User: What is the target?

Advisor: It is a GST N-terminal domain-containing protein from unclassified Candidatus Omnitrophota, possibly just one domain of it.

User: Here is the target sequence: MLELFHFEDCPYCQKVRRKLEALDVSYLSHPSPGGSIKREFLNRFMPDLQFPLLVDVEKNIFMFESDDICNYLEKTYAKSK

And here is the starting antibody Fv: VH: QVQLVQSGGGVVQPGRSLKLSCLASGYISDLTSGNWVKQRPGRGLEWIGRISNYNDETHYNQDFKDRFTISRDKSKNTLYLQMNSLRPEDTAVYYCARGSNDHRMDWGQGTLVTVSS VL: DIQMTQSPSTLSASVGDRVTITCKASENIEGLISWYQQKPGKAPKLLIYGASSLATGVPSRFSGSGSGTDFTLTISSLQPDDFATYYCGQTYNPERTFGQGTKVEVK

Folding the sequences together gives this model.
């Protein structure tokens, strides 16, 4: 199960959302705009919090940086059976 | 918060090699990538390349791809730039930077490399 | 490669002036642009990311705007500490590129 913490006005998040769309990959969306409960919660224990944040629970992946996320998605899901 | 300390610069003759180091100290996320940036005296910034944090995959500016290699040692929290077949036009200050420009960019102090005979 | 073109190359200004620097991308980069400040002998410092978001610790007199291909960095009231060289850089594709820089100097 892929999970994406993101917000609508985030251009780096849009890069990841477009990659997921191009790969035809489903994910759980966690909208996390400024002031949201999800952002407040994440801020309490992640000093380097940034968006987008990708979580791939089945692969034990927890990653920031839109380029790294897009590359991970391409390598992991682009040629999946 | 995070400090990037660079070393390994100096004066070298054309055709020689040099390896630059960039040590991260303080709190650092294993989730950020590393970058190298060149700046010739009196000139602008030129991106050399980056190394991905999760699988060490590299991407390079085509101008450097043949002679420069980016690597890292995760156990030492250190980024490296291997520069081969150095030329006079490689004379520059070299910066390491972490965070890939998404939300955060911490820069090292710069390392001067001088290539002259 | 995505080319980034800054204007002007040099800008003379006085303390208190409103300063505007532009950056044009050769193709749509969807707001994936950052702005950096650099003083002589120092490393660049991130000012703005994602076209308009202020980096931590950056004074509110700095602002960024634009989308697509045309982007602007604005200093609303220039301070003595703001005389420096400014660069834009795109983060839209893996192969990063910078603008050529804009030097803001004392009039």
């Amino acid at each position: 199960m892929l999970e994406l913490f993101h917000f609508e006005d985030c251009p780096y998040c849009q890069k990841v959302r477009r990659k997921l769309e191009a790969l035809d990959v489903s994910y759980l969306s966690h909208p996390s705009p400024g002031g949201s409960i999800k952002r407040e919660f994440l801020n309490r224990f992640m000093p380097d919090l940034q968006f987008p944040l990708l979580v791939d629970v089945e692969k034990n992946i927890f990653m920031f940086e839109s380029d790294d996320i897009c590359n991970y998605l391409e390598k992991t899901y682009a040629k999946s059976k | 918060q995070v400090q990037l300390v660079q070393s390994g610069g100096g004066v070298v003759q054309p055709g020689r090699s040099l390896k630059l180091s960039c040590l991260a100290s303080g709190y650092i996320s294993d989730l950020t990538s590393g970058n190298w940036v060149k700046q010739r005296p009196g000139r602008g910034l030129e991106w050399i390349g980056r190394i991905s944090n999760y699988n060490d995959e590299t991407h390079y500016n085509q101008d450097f791809k043949d002679r420069f290699t980016i690597s890292r040692d995760k156990s030492k929290n250190t980024l490296y730039l291997q520069m081969n077949s150095l030329r006079p036009e490689d004379t520059a200050v070299y910066y390491c930077a972490r965070g890939s420009n998404d939300h955060r960019m911490d820069w090292g102090q710069g390392t001067l490399v001088t290539v002259s005979s | 490669d995505i080319q980034m073109t800054q204007s002007p190359s040099t800008l003379s200004a006085s303390v208190g002036d409103r300063v505007t620097i532009t950056c044009k991308a050769s193709e749509n980069i969807e707001g994936l642009i950052s702005w950096y400040q650099q003083k002589p002998g120092k490393a660049p410092k991130l000012l703005i990311y994602g076209a308009s978001s202020l980096a931590t610790g950056v004074p509110s007199r700095f602002s960024g705007s634009g989308s697509g291909t045309d982007f602007t960095l604005t200093i609303s009231s220039l301070q003595p500490d703001d005389f420096a060289t400014y660069y834009c850089g795109q983060t839209y594709n893996p192969e990063r590129t910078f603008g050529q820089g804009t030097k803001v100097e004392v009039k």

Where is the site?

Advisor: It spans a helix bearing P11, Y12, K15 and R18, loops bearing D48, Q50 and E65, a strand with M63 and F64, and a helix running through D67 to K75. Numbering is sequential along each chain; binder residues carry VH or VL, and the rest are the target's. All structures here are models, and every binding effect is predicted from them, not measured.

User: Is VH S100G/H103T harmful or helpful?

Advisor: Neither, the models suggest. In CDR-H3, VH T103 gives up the histidine's packing on Y12 and Q50 and its hydrogen bond to Q50. New hydrogen bonds, from the VH G100 backbone to E65 and from VH N53 to F64 and D68, may compensate.

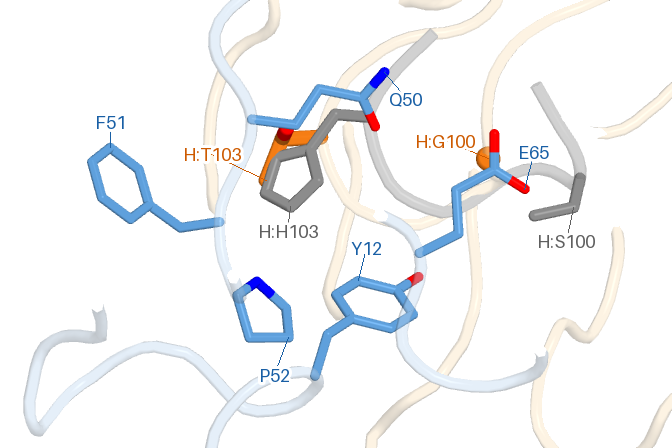
VH S100G/H103T near Y12, Q50 and E65, with old side chains gray, new ones orange and target residues blue. Throughout, dashed lines are the polar contacts of just the one model drawn; the text follows the consensus of the predictions, so the two can differ.

User: Does VH Y54D with VL S34F bind less or more avidly than the best design so far?

Advisor: Far less avidly, by prediction, with no reliable placement. VH Y54 in CDR-H2 originally lies against M63, D68 and Y72, while VL S34 only grazes Y12. Losing the ring and putting an acid near D68 could hurt, as could the bulkier phenylalanine.

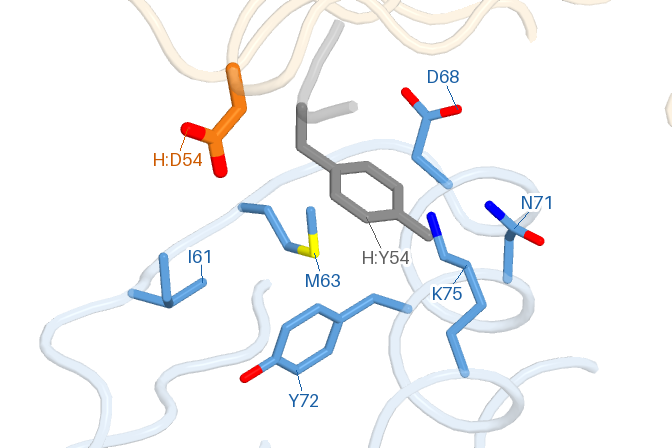
VH Y54D near M63, D68 and Y72.

User: Tell me what VH N53A/D102N does to affinity.

Advisor: It leaves predicted affinity about unchanged. VH residue 53 skims D68 either way, and VH N102 rests on Y12 as the similarly shaped aspartate does, so that charge seems dispensable here.

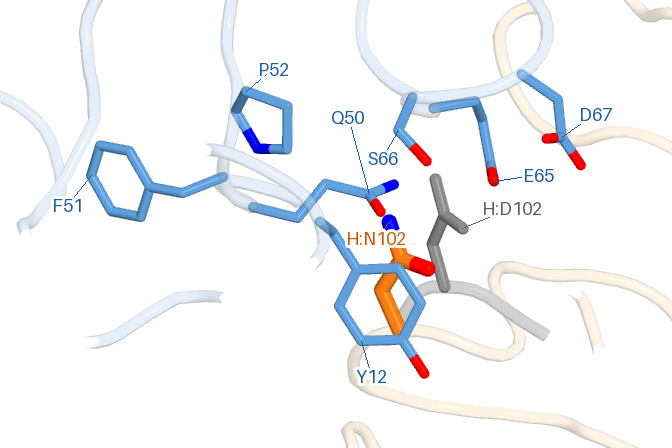
VH D102N near Y12, E65 and S66.

User: Is VH H103F with VL G31L likely to strengthen binding?

Advisor: No, it is predicted to be neutral. VH F103 adds packing on F7 and F51, and VL L31 in CDR-L1 settles on P11. Polar losses may offset that: the histidine's bond to Q50, the VH R104 salt bridge to D48 and the VL G50 backbone bond to Y12.

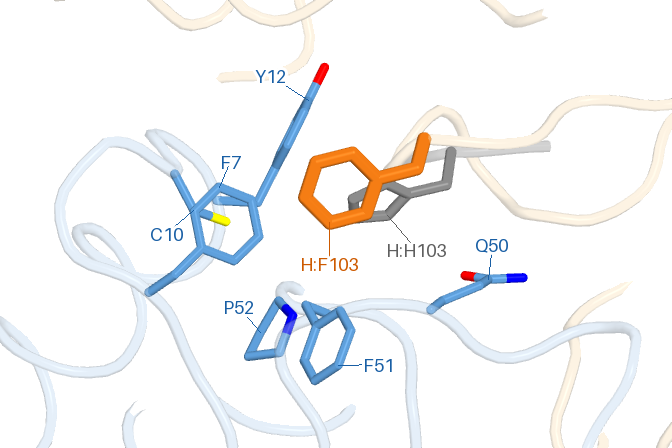
VH H103F near F7, Y12, Q50 and F51.

User: Is VH G99L with VL E30Y harmful or helpful?

Advisor: Very harmful, apparently: the models find no convincing complex. Beforehand, VH G99 in CDR-H3 brushes E65, and VL E30 in CDR-L1 pairs with R18. Leucine may crowd the glycine's space, and tyrosine cannot form that salt bridge, but this trial cannot separate the effects.

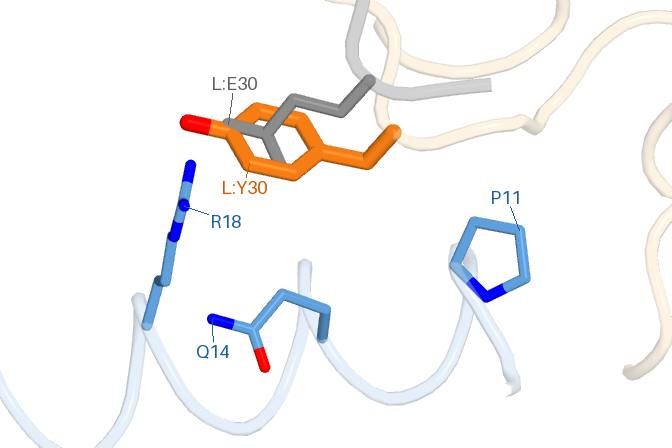
VL E30Y near R18, with the variant laid onto the earlier design's pose.

User: Does VH E57D with VL Y49S bind less or more avidly?

Advisor: About equally, by prediction. The shorter acid in CDR-H2 keeps the hydrogen bond to N71 and the salt bridge to K75. VL framework position 49 hardly meets Y12 either way, though VL G50 loses its bond there.

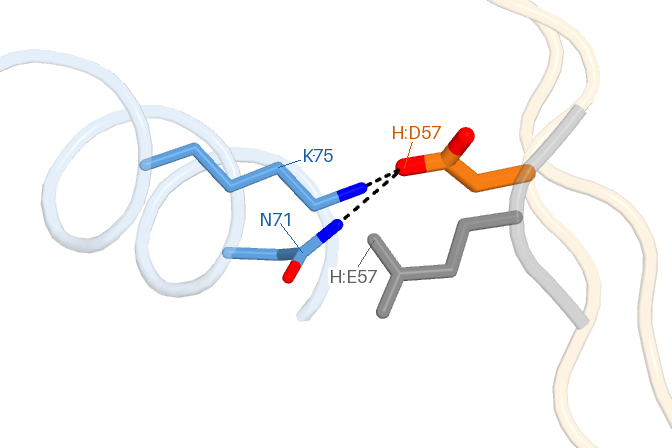
VH E57D near N71 and K75.

User: What does VH Y54M/G99D do to affinity?

Advisor: It lowers predicted affinity, and the placement becomes uncertain. Methionine may fit M63 and Y72 less well than a flat ring, while aspartate replaces a glycine beside the like-charged E65. Either could be responsible.

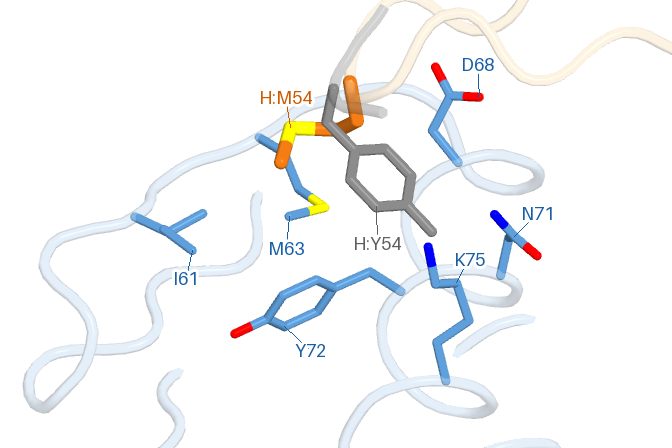
VH Y54M near M63, D68 and Y72.

User: Is VH N55F/E57Q likely to strengthen binding?

Advisor: No, the prediction is about level. In CDR-H2, VH F55 reaches Y72, where asparagine has no lasting contact, but neutral VH Q57 loses the links to N71 and K75. Aromatic packing may be replacing polar attraction.

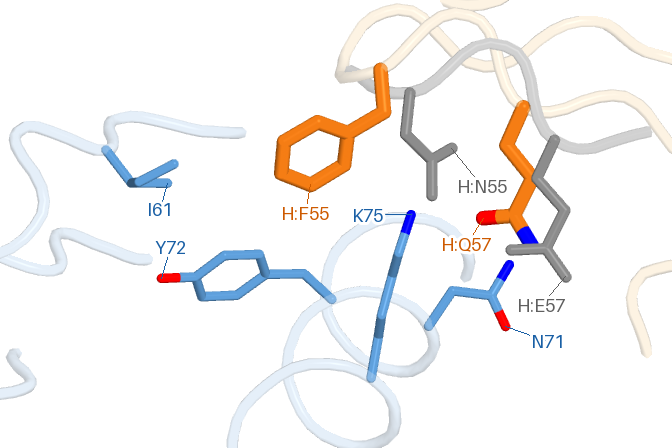
VH N55F/E57Q near N71, Y72 and K75.

User: Is VL G31R/Y92D harmful or helpful?

Advisor: Helpful, the models suggest, and it becomes the best design so far. Where glycine only grazes P11, VL R31 lies against it and forms a salt bridge with D9. In CDR-L3, VL D92 loses the tyrosine's backbone bond to K15, while VL T91 gains packing on Y12. The VH R104 bridge to D48 also goes. The new charge pair is a plausible cause, though neither substitution is isolated.

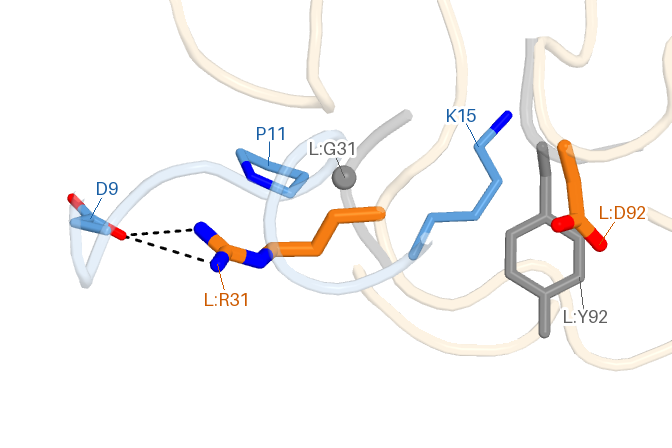
VL G31R/Y92D near D9, P11 and K15.

User: Does VH S100T with VL E30D bind less or more avidly than that design?

Advisor: About equally, in the models. Both are conservative: VH T100 bonds to Q50 through its backbone and adds packing, while VL D30 keeps the R18 salt bridge but loses packing there.

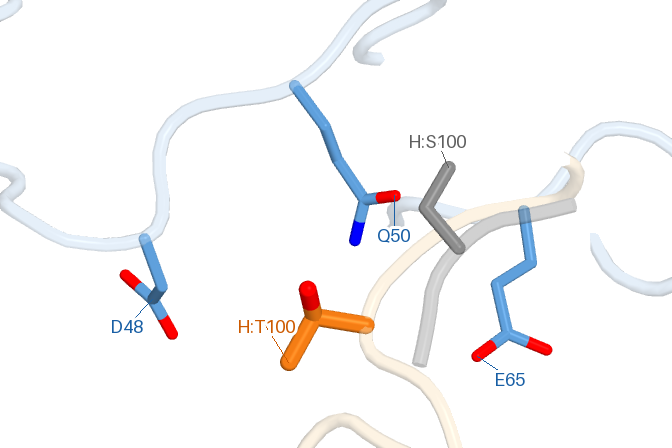
VH S100T near D48, Q50 and E65.

User: Tell me what VH Y27V with VL L32A does to affinity.

Advisor: It lowers the predicted affinity. VH V27 in CDR-H1 loses the tyrosine's contact with P47, and VL A32 is too short to reproduce the leucine's packing on P11, Y12 and K15. The links from VL R31 to D9 and VH S29 to D48 also vanish. The leucine may help seat CDR-L1.

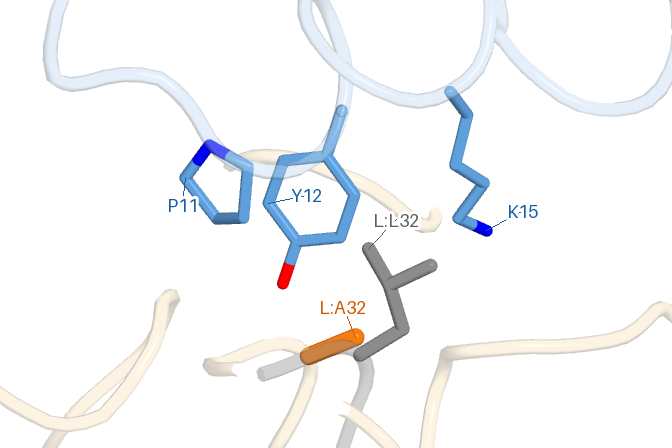
VL L32A near P11, Y12 and K15.

User: Is VH Y54D with VL R31P likely to strengthen binding?

Advisor: No, it is expected to weaken it. VH D54 retains only M63 from the ring's contacts with I61, M63 and Y72. VL P31 loses the D9 salt bridge and most contact with P11. Hydrogen bonds to D68 and Q50 disappear too, so the damage may be shared.

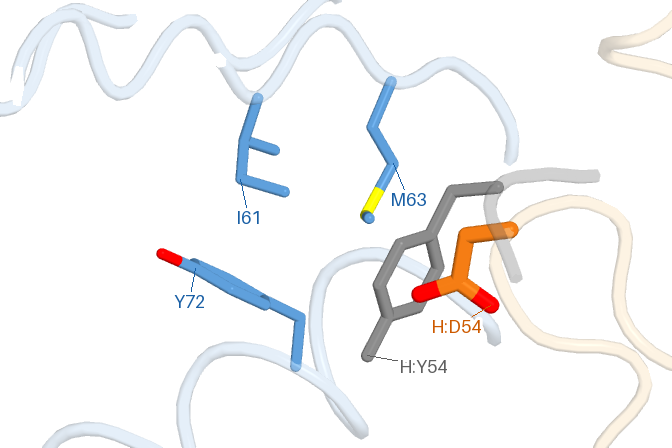
VH Y54D near I61, M63 and Y72.

User: Is VH G99H with VL G50W harmful or helpful?

Advisor: Harmful, according to the models. VH H99 presses against E65 and VL W50 in CDR-L2 against P11, but the VL G50 backbone bond to Y12 is lost, as are the bonds from VH S33 to E65 and VH S29 to D48. Bulk in place of these glycines may displace polar partners.

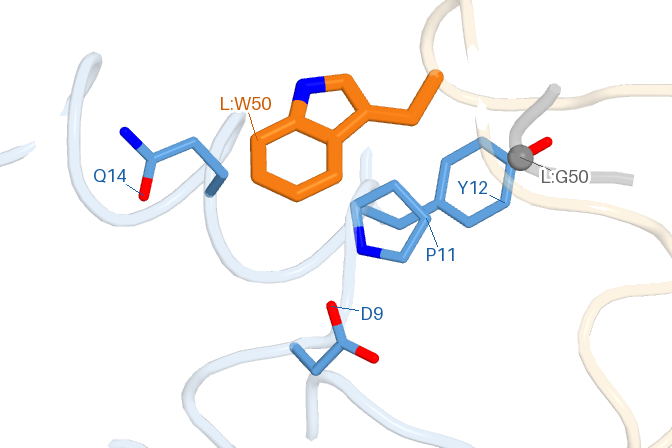
VL G50W near P11 and Y12.

User: Does VL E30Y/P94F bind less or more avidly?

Advisor: More avidly, by prediction, making it the best design so far. VL Y30 gives up the salt bridge but still lies against R18, a good partner for an aromatic ring. VL F94 in CDR-L3 covers D67 and N71, where proline only skims D67. That added surface may explain the gain, despite VH Y27 leaving P47. With VL Y30 tolerated here, VH G99L looks the likelier cause of the earlier setback.

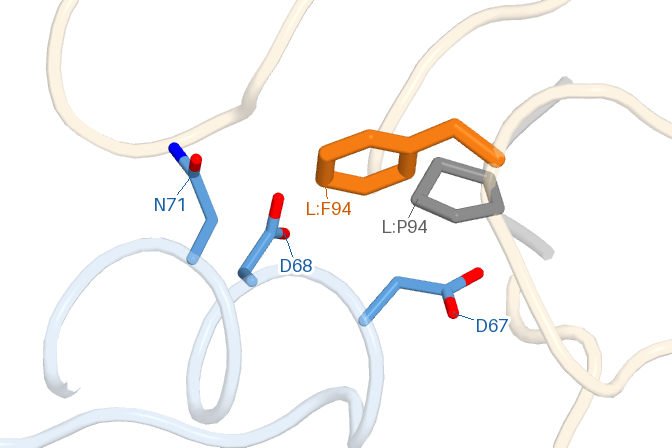
VL P94F near D67 and N71.

User: What does VH Y27S/S100N do to affinity?

Advisor: It leaves computed affinity about the same. VH position 27 now has no stable contact to lose. VH N100 keeps the Q50 hydrogen bond and trades the one to E65 for packing on both residues.

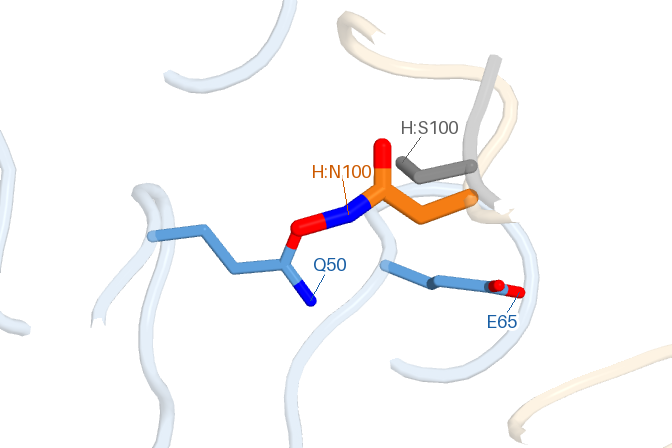
VH S100N near Q50 and E65.

User: Is VH D102S with VL D92K likely to strengthen binding?

Advisor: No, it is predicted to weaken it greatly, leaving no dependable pose. VH D102 rests on Y12 and hydrogen-bonds to S66, which serine may be too short to match. VL D92 sits loosely by K15, R18 and D67, where lysine could be repelled by the basic residues.

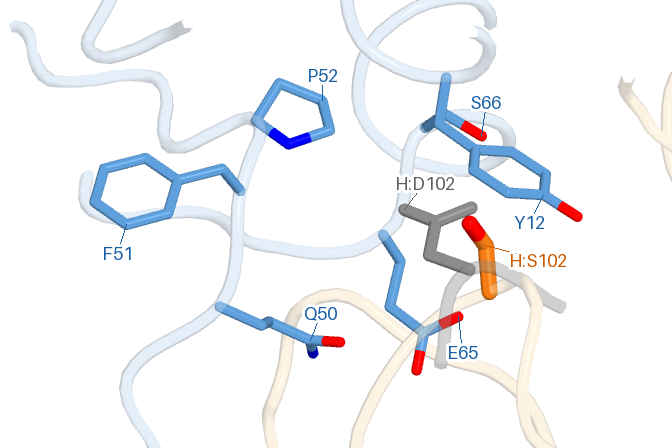
VH D102S near Y12 and S66, with the variant laid onto the earlier design's pose.

User: Is VL T91D harmful or helpful?

Advisor: Helpful, the models suggest, so it is kept. Like threonine, this CDR-L3 aspartate packs against and hydrogen-bonds to Y12, with a backbone bond to K15. Elsewhere, VH N53 gains bonds to F64 and D68 and VH Y27 regains P47, while VH S52 and VH N101 lose bonds to D68 and Y12. The acid may suit nearby K15, but the contacts do not clearly explain the gain.

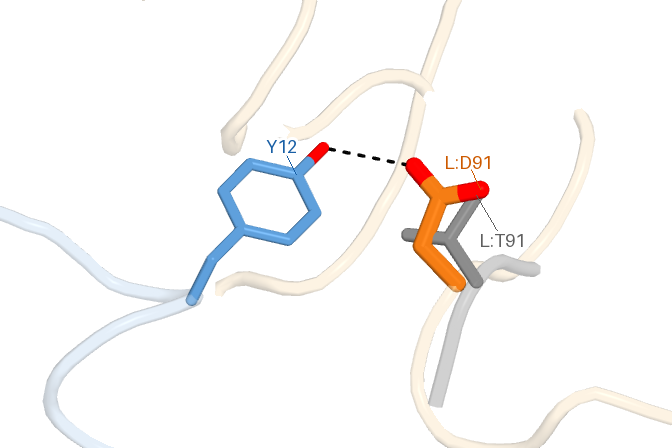
VL T91D near Y12.

User: Which design is best overall?

Advisor: The one carrying VL E30Y/G31R/T91D/Y92D/P94F, with VH unchanged. Its modelled interface is confident, and its predicted binding is far better than the start's.

Its sequence is: VH: QVQLVQSGGGVVQPGRSLKLSCLASGYISDLTSGNWVKQRPGRGLEWIGRISNYNDETHYNQDFKDRFTISRDKSKNTLYLQMNSLRPEDTAVYYCARGSNDHRMDWGQGTLVTVSS VL: DIQMTQSPSTLSASVGDRVTITCKASENIYRLISWYQQKPGKAPKLLIYGASSLATGVPSRFSGSGSGTDFTLTISSLQPDDFATYYCGQDDNFERTFGQGTKVEVK

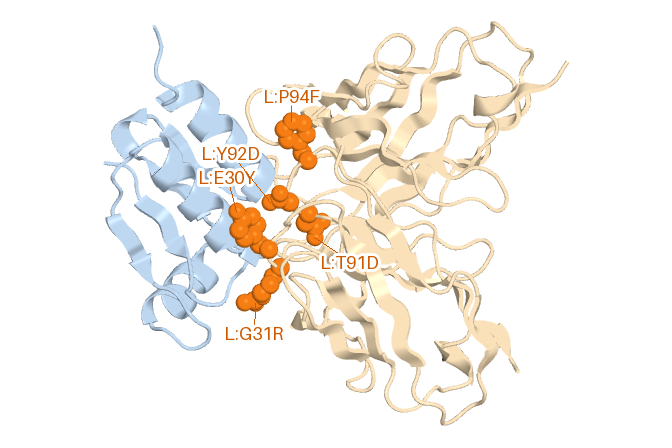
The final complex, with the target pale blue, the binder pale orange and side chains that differ from the start as orange spheres.

User: What does this target want from a binder?

Advisor: Around D9, P11 and Y12, the predictions favor arginine at VL 31 for charge pairing and leucine at VL 32 for packing. Near K15 and R18 they favor acids at VL 91 and 92 and accept tyrosine at VL 30. Aromatic rings suit VL 94, over D67, and VH 54, over I61, M63 and Y72.

Polar contacts complete the interface: VH S33 with E65, VH D102 with S66, VL R96 with D67, VH R50 with D68, and VH E57 with K75. VH 100 and 103 tolerate several side chains.

The predictions argue against enlarging VH G99 or VL G50, replacing VH Y54, shrinking VL L32 or VH D102, and placing proline at VL 31 or lysine at VL 92. Those warnings all come from paired substitutions, so each remains an inference.